Q: The target is a DinB-like domain-containing protein from Dyadobacter, possibly just one domain of it: MDRTQLLDALDQTERDFSTLLAAFQPAQVNVVPFEGSWTAGQVAEHILMAESGIPETLLGSTTETQRPVGQYVPVIESIFLDFSAKYEAPEFIIPSDGPHNQQELLEAFTAERAEIRRIAAEEDLSLTCTDFEFPQIALLTRWEWLQFVLCHSIRHTRQLRNIFEKVTAQEEAL
The starting design is a 74-residue minibinder: SPMSAEFRLYQAIMRMLIRLRRRMRRIEKRIEDLRENGGGEADEEIIAILREMLKALRKRYRELSKIIEKYLFQ

Predicted complex (target, then binder):
Amino acid sequence: MDRTQLLDALDQTERDFSTLLAAFQPAQVNVVPFEGSWTAGQVAEHILMAESGIPETLLGSTTETQRPVGQYVPVIESIFLDFSAKYEAPEFIIPSDGPHNQQELLEAFTAERAEIRRIAAEEDLSLTCTDFEFPQIALLTRWEWLQFVLCHSIRHTRQLRNIFEKVTAQEEAL
Amino acid sequence: SPMSAEFRLYQAIMRMLIRLRRRMRRIEKRIEDLRENGGGEADEEIIAILREMLKALRKRYRELSKIIEKYLFQ
Repeated sequence: MDRTQLLDALDQTERDFSTLLAAFQPAQVNVVPFEGSWTAGQVAEHILMAESGIPETLLGSTTETQRPVGQYVPVIESIFLDFSAKYEAPEFIIPSDGPHNQQELLEAFTAERAEIRRIAAEEDLSLTCTDFEFPQIALLTRWEWLQFVLCHSIRHTRQLRNIFEKVTAQEEAL
Repeated sequence: SPMSAEFRLYQAIMRMLIRLRRRMRRIEKRIEDLRENGGGEADEEIIAILREMLKALRKRYRELSKIIEKYLFQ
């Protein structure tokens, strides 16, 4: 993957998540689809939380990278793109109770992605970000942090789609 | 309107982790400098104090990092 492919992936993952979130009726955003599940609003808040710190980390202190620039991309992919039961067993649920406002979440997500995209287009992605260590992995390069943004949002877009299908099925049964 | 209290707490913890990391790097650099000065005449008492400070900061960093880990690995 090169910079152009990265920018296209950022655009695609942004579109996929926001189009899906916008497809919910506003009241559905706060419906619990089944016992133990997050709502659509909680999923959106979670992505926004995780991505909100990325611009500061990317634009903070950096150093020359002393390893392959994408060395930890396979680890990041294995964590977030493995859809086995790994994330079902020991999950912690920390999102706020809501109620969440669909339009506010969409606007905040789009604004955050615009800032991330600008950084991805303009900065040296080979540098190592030294202000924050990805827990249990390493100090990541800008490239690796952007791969986290992609993988994390792909995972949660899949989760959001599952929620949408269940909420829609519940309304049809009524 | 404003982000949730939990969202703001997350951002505050992230800023604290960044500040802690920068502070730990400054202390590590100071220990390294003291060890290199005077061809091995390190002030071992000062280094011991800095190591205790670093140990306390690393513990706080790990505790806060576990909170962020819950968000990042979801």
Where do they meet?

A: The binder's helix 1 lies along target M49, S52, D131 and F132. Helix 2 and the tail reach target F134, P135, F148 and the histidines H46, H152 and H156. All structures and outcomes here come from predicted complexes and their scoring, not from measurement.

Q: The binder's terminal Q74 rests against target W38 and H46, and its backbone hydrogen-bonds to H152 and H156. What does Q to E at position 74 do?

A: It is expected to reduce affinity, so the starting design remains the parent, the best so far. The mutant cannot be placed reliably on the target. The added negative charge may be unwelcome, but no contacts confirm that.

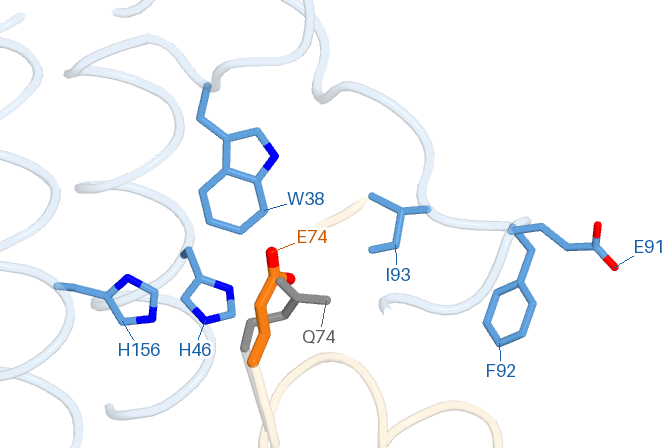
Q to E at position 74, with the old side chain gray, the new one orange, and target residues including W38, H46 and H156 blue. Dashes in these pictures mark polar contacts in a single prediction; the description keeps to bonds found in a majority of the models.

Q: Binder S4, in the opening loop, hydrogen-bonds to target E45. What about S to N at position 4?

A: Predicted affinity is lower, and S4 stays. The binding mode becomes uncertain, so one can only guess that the larger amide fits less well beside E45 than a small hydroxyl.

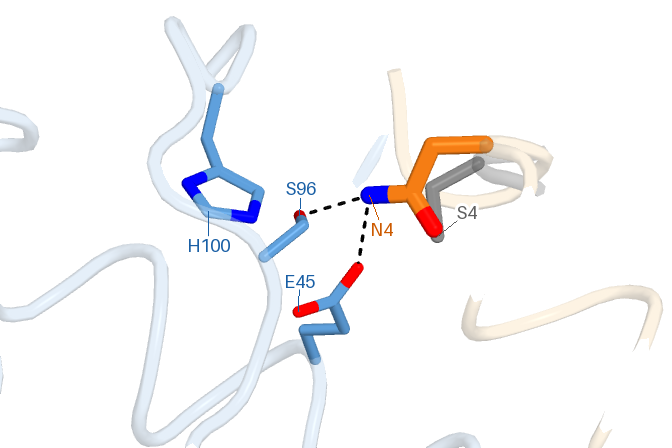
S to N at position 4, with target E45, S96 and H100.

Q: In helix 1, binder M14 lies against target F132. And M to F at position 14?

A: Predicted affinity is much higher, and this mutant becomes the parent. F14 keeps the F132 contact and also reaches target G53. Glycine has no side chain, so it probably leaves a hollow that the flat ring covers well.

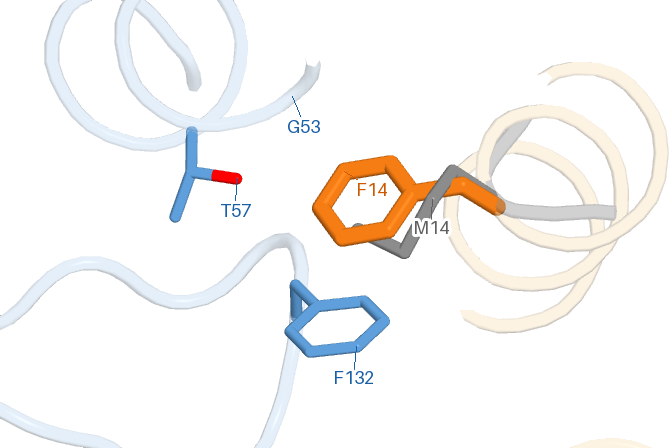
M to F at position 14, with target G53, T57 and F132.

Q: Binder I68 meets target F132 from helix 2. How does I to S at position 68 fare?

A: The calculation disfavors it, and I68 is kept. Serine only grazes target F132 and P135. Binder F14 gains contact with target E56, and binder L72 with target A50, but these apparently cannot replace hydrophobic bulk against F132.

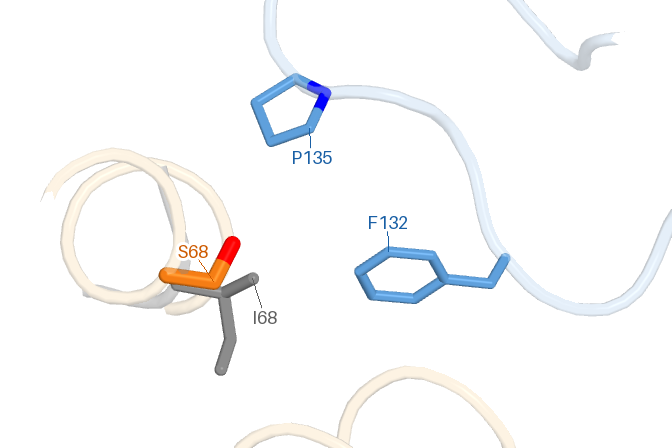
I to S at position 68, with target F132 and P135.

Q: Binder R25, in helix 1, hydrogen-bonds to target S61 and the T130 backbone and forms a salt bridge with D131. What follows from R to A at position 25?

A: Predicted affinity is essentially unchanged, and the parent stands. Alanine makes no lasting contact, which suggests arginine's bonds bring little net gain. Polar groups at an interface's edge often do about as well with water.

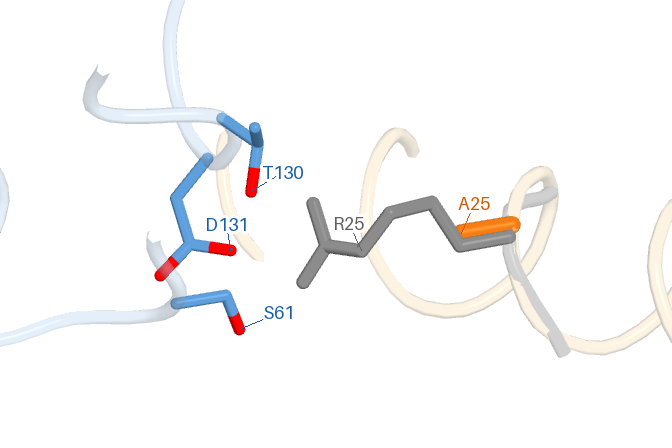
R to A at position 25, with target S61, T130 and D131.

Q: Take F to D at position 14, K to D at 70 and Q to M at 74 together. In the parent, F14 touches target G53 and F132, K70 touches F92, and Q74 touches H46 and P90, with a backbone bond to H156.

A: This mutant is far inferior by the score and is dropped. No dependable binding mode emerges. A charge in place of the ring beside target F132 is a plausible cause, but the three effects cannot be separated.

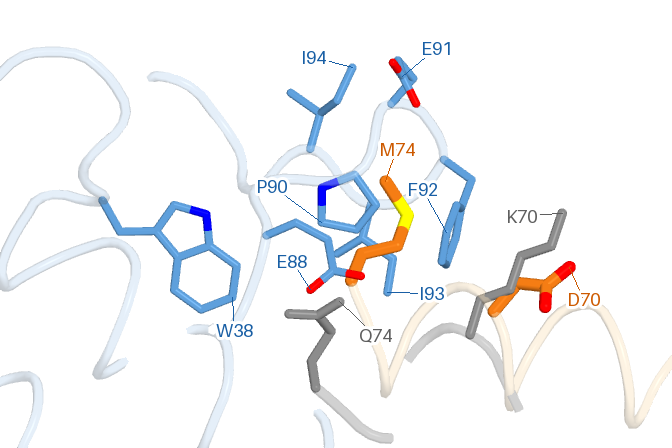
Q to M at position 74 and K to D at 70, with the mutant overlaid on the parent's pose near target W38, P90, F92 and I93.

Q: Binder F73, at the end of helix 2, touches target I79, F134, P135 and Q136. What of F to L at position 73?

A: The edit is expected to enhance affinity and joins the parent. Leucine retains only I79 and F134, while neighboring binder L72 gains target A50. The smaller hydrophobic side chain may let the helix end settle more snugly.

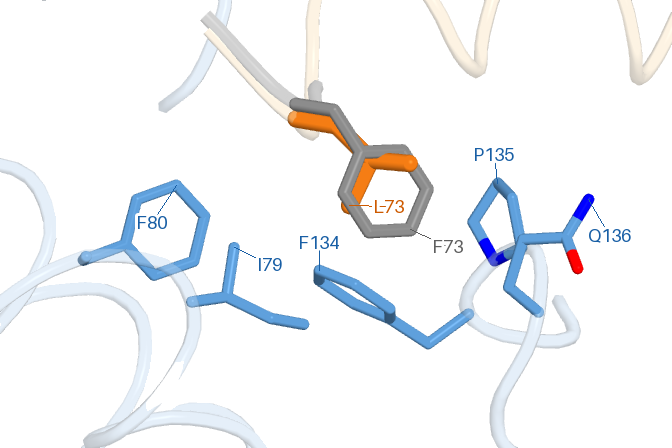
F to L at position 73, with target I79, F80, F134, P135 and Q136.

Q: Back at binder I68, against target F132, what does I to L at position 68 give?

A: The score is about level, so isoleucine stays. Leucine holds the F132 contact, while binder E6 picks up target M49 and binder F14 picks up target E56. Taken with serine, this suggests that hydrophobic bulk matters here more than branching.

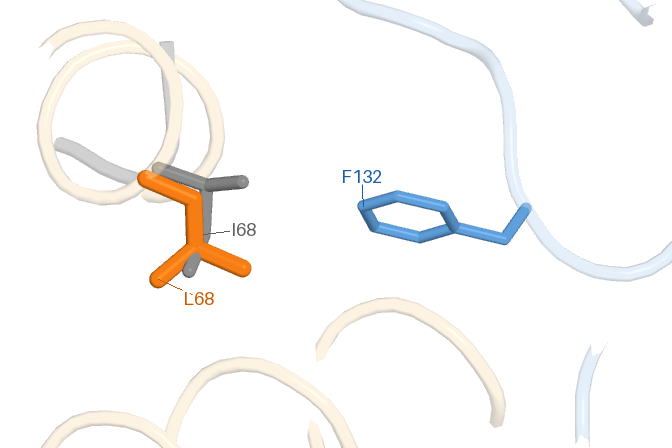
I to L at position 68, with target F132.

Q: In this parent, binder R25 hydrogen-bonds to target S61 and T130 and pairs with D131. What about R to M at position 25?

A: The calculation has no real preference, and the parent is retained. Methionine leans on T130 without the polar bonds, and binder P2 gains contact with target E104. Again, the salt bridge looks dispensable.

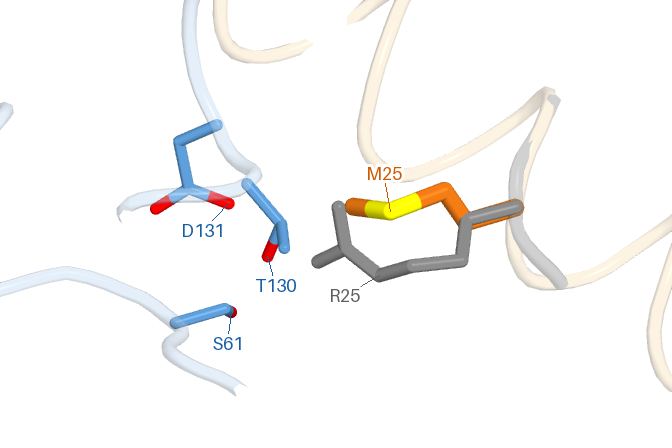
R to M at position 25, with target S61, T130 and D131.

Q: And R to K at position 25, replacing the same arginine beside target S61, T130 and D131?

A: Predicted affinity holds about steady, so the edit is not adopted. Lysine keeps the T130 hydrogen bonds and the D131 salt bridge but loses S61. Keeping the charge seems to matter as little as removing it.

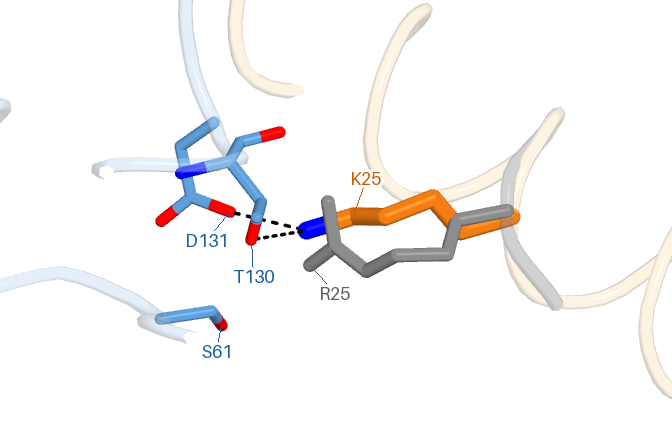
R to K at position 25, with target S61, T130 and D131.

Q: Consider E to L at position 6, L to N at 17 and Y to E at 71. Binder E6 touches target S96, L17 touches F132, and Y71 touches M49 and I93.

A: Together they are expected to reduce affinity sharply, and none is kept. L6 shifts to target I93 and P95, N17 merely brushes D131 and F132, and E71 stays against M49 and hydrogen-bonds to H46. Binder I18, R21 and K70 also lose contact with target F132, L139 and I93, respectively. Lost hydrophobic cover probably outweighs the new bond, though no single edit can be blamed.

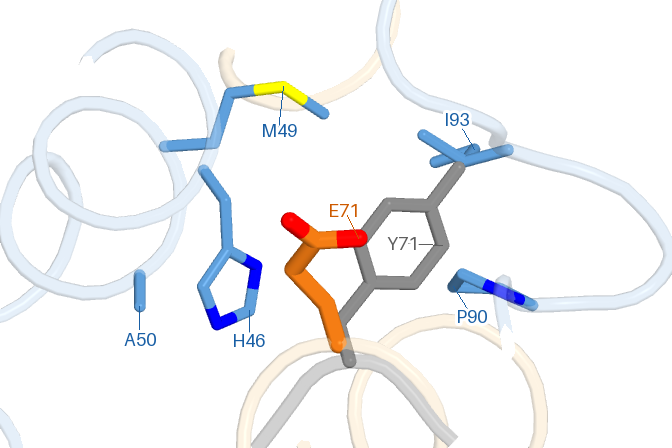
Y to E at position 71, with target H46, M49, A50, P90 and I93.

Q: Binder L72, in helix 2, sits among target A50, F132, F134, P135 and F148. What happens with L to S at position 72?

A: The calculation strongly disfavors it, and leucine stays. The mutant has no well-defined placement. A small polar side chain would presumably leave this greasy pocket unfilled.

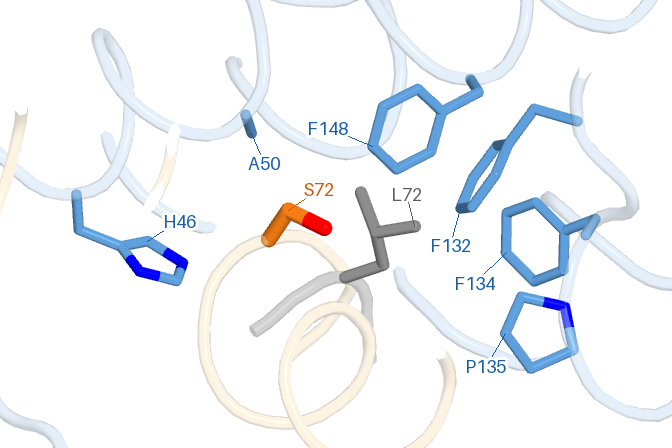
L to S at position 72, with target A50, F132, F134, P135 and F148.

Q: Early in helix 1, binder F7 lies on target L48, M49 and S52. How about F to M at position 7?

A: It is inferior by the score, so F7 remains. Methionine keeps L48 and M49 but misses S52. Binder Q11 takes up that contact and Y71 gains target H46, while R25 loses target S61 and K70 loses target I93. A broad, rigid ring probably suits this patch better than a flexible chain.

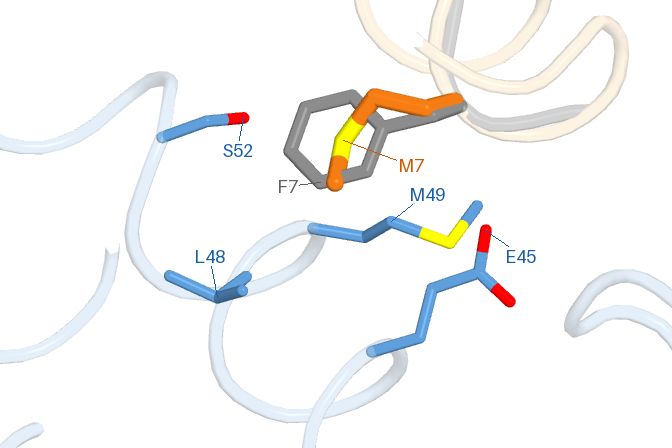
F to M at position 7, with target E45, L48, M49 and S52.

Q: What about I to V at position 18, R to K at 19 and R to Y at 25? Binder I18 touches target E56, D131 and F132, R19 has no regular partner, and R25 bonds to S61, T130 and D131.

A: Predicted affinity is much the same, and the parent carries on. V18 keeps only D131, K19 stays free, and Y25 rests on target T130 and T63, hydrogen-bonding to the latter. Binder F14 gains target E56, and binder R21 loses its bond to the T130 backbone. The edits may each be neutral, or may offset one another.

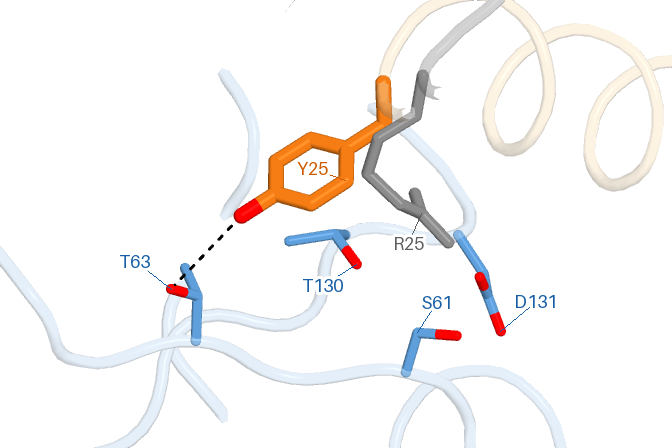
R to Y at position 25, with target S61, T63, T130 and D131.

Q: Now take R to K at position 22, R to Y at 25 and I to E at 46. Binder R22, in helix 1, forms a salt bridge with target D131, R25 bonds to S61, T130 and D131, and binder I46, in helix 2, lies off the interface.

A: The calculation favors this mutant, and all three edits enter the parent. K22 keeps the salt bridge and adds a hydrogen bond to target S61, while neither binder Y25 nor binder E46 holds a stable contact. The new bond may help, but no mutant isolates its contribution.

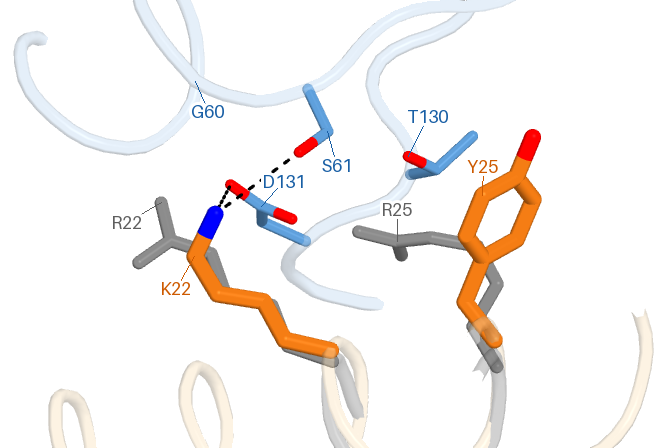
R to K at position 22 and R to Y at 25, with target G60, S61, T130 and D131.

Q: Which design is best overall?

A: That last mutant, which differs from the start by F14, K22, Y25, E46 and L73. Its interface is confidently modelled, and its predicted affinity is far higher than the starting design's. Its sequence is: SPMSAEFRLYQAIFRMLIRLRKRMYRIEKRIEDLRENGGGEADEEEIAILREMLKALRKRYRELSKIIEKYLLQ

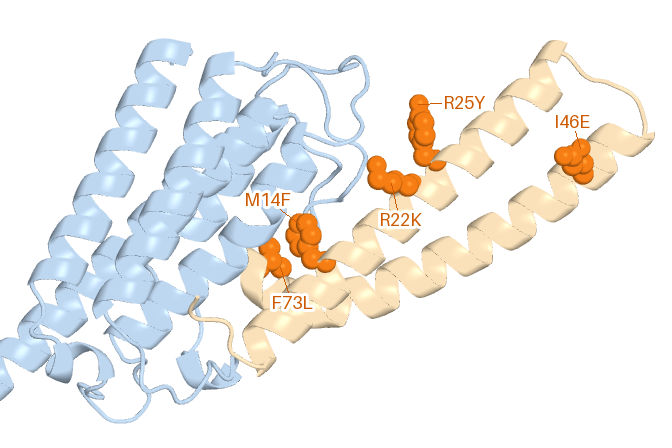
The whole final complex, with the target pale blue, the binder pale orange, and side chains that differ from the start as orange spheres.

Q: What does this target want from a binder?

A: The predictions favor a hydrophobic core around target F132: phenylalanine at binder position 14, isoleucine or leucine at 68, and leucine at 72 in the pocket by target F134 and F148. They prefer phenylalanine to methionine at 7, but leucine to phenylalanine at 73, so larger is not always better. Binder L17 and Y71 look worth keeping, though they change only as part of a group.

At the edges, the predictions favor serine at binder position 4 and glutamine at 74. Lysine at 22, beside target S61 and D131, belongs to a favored combination, while position 25 tolerates very different side chains. They argue against asparagine at 4, glutamate at 74 and, above all, small polar or charged residues in the hydrophobic core.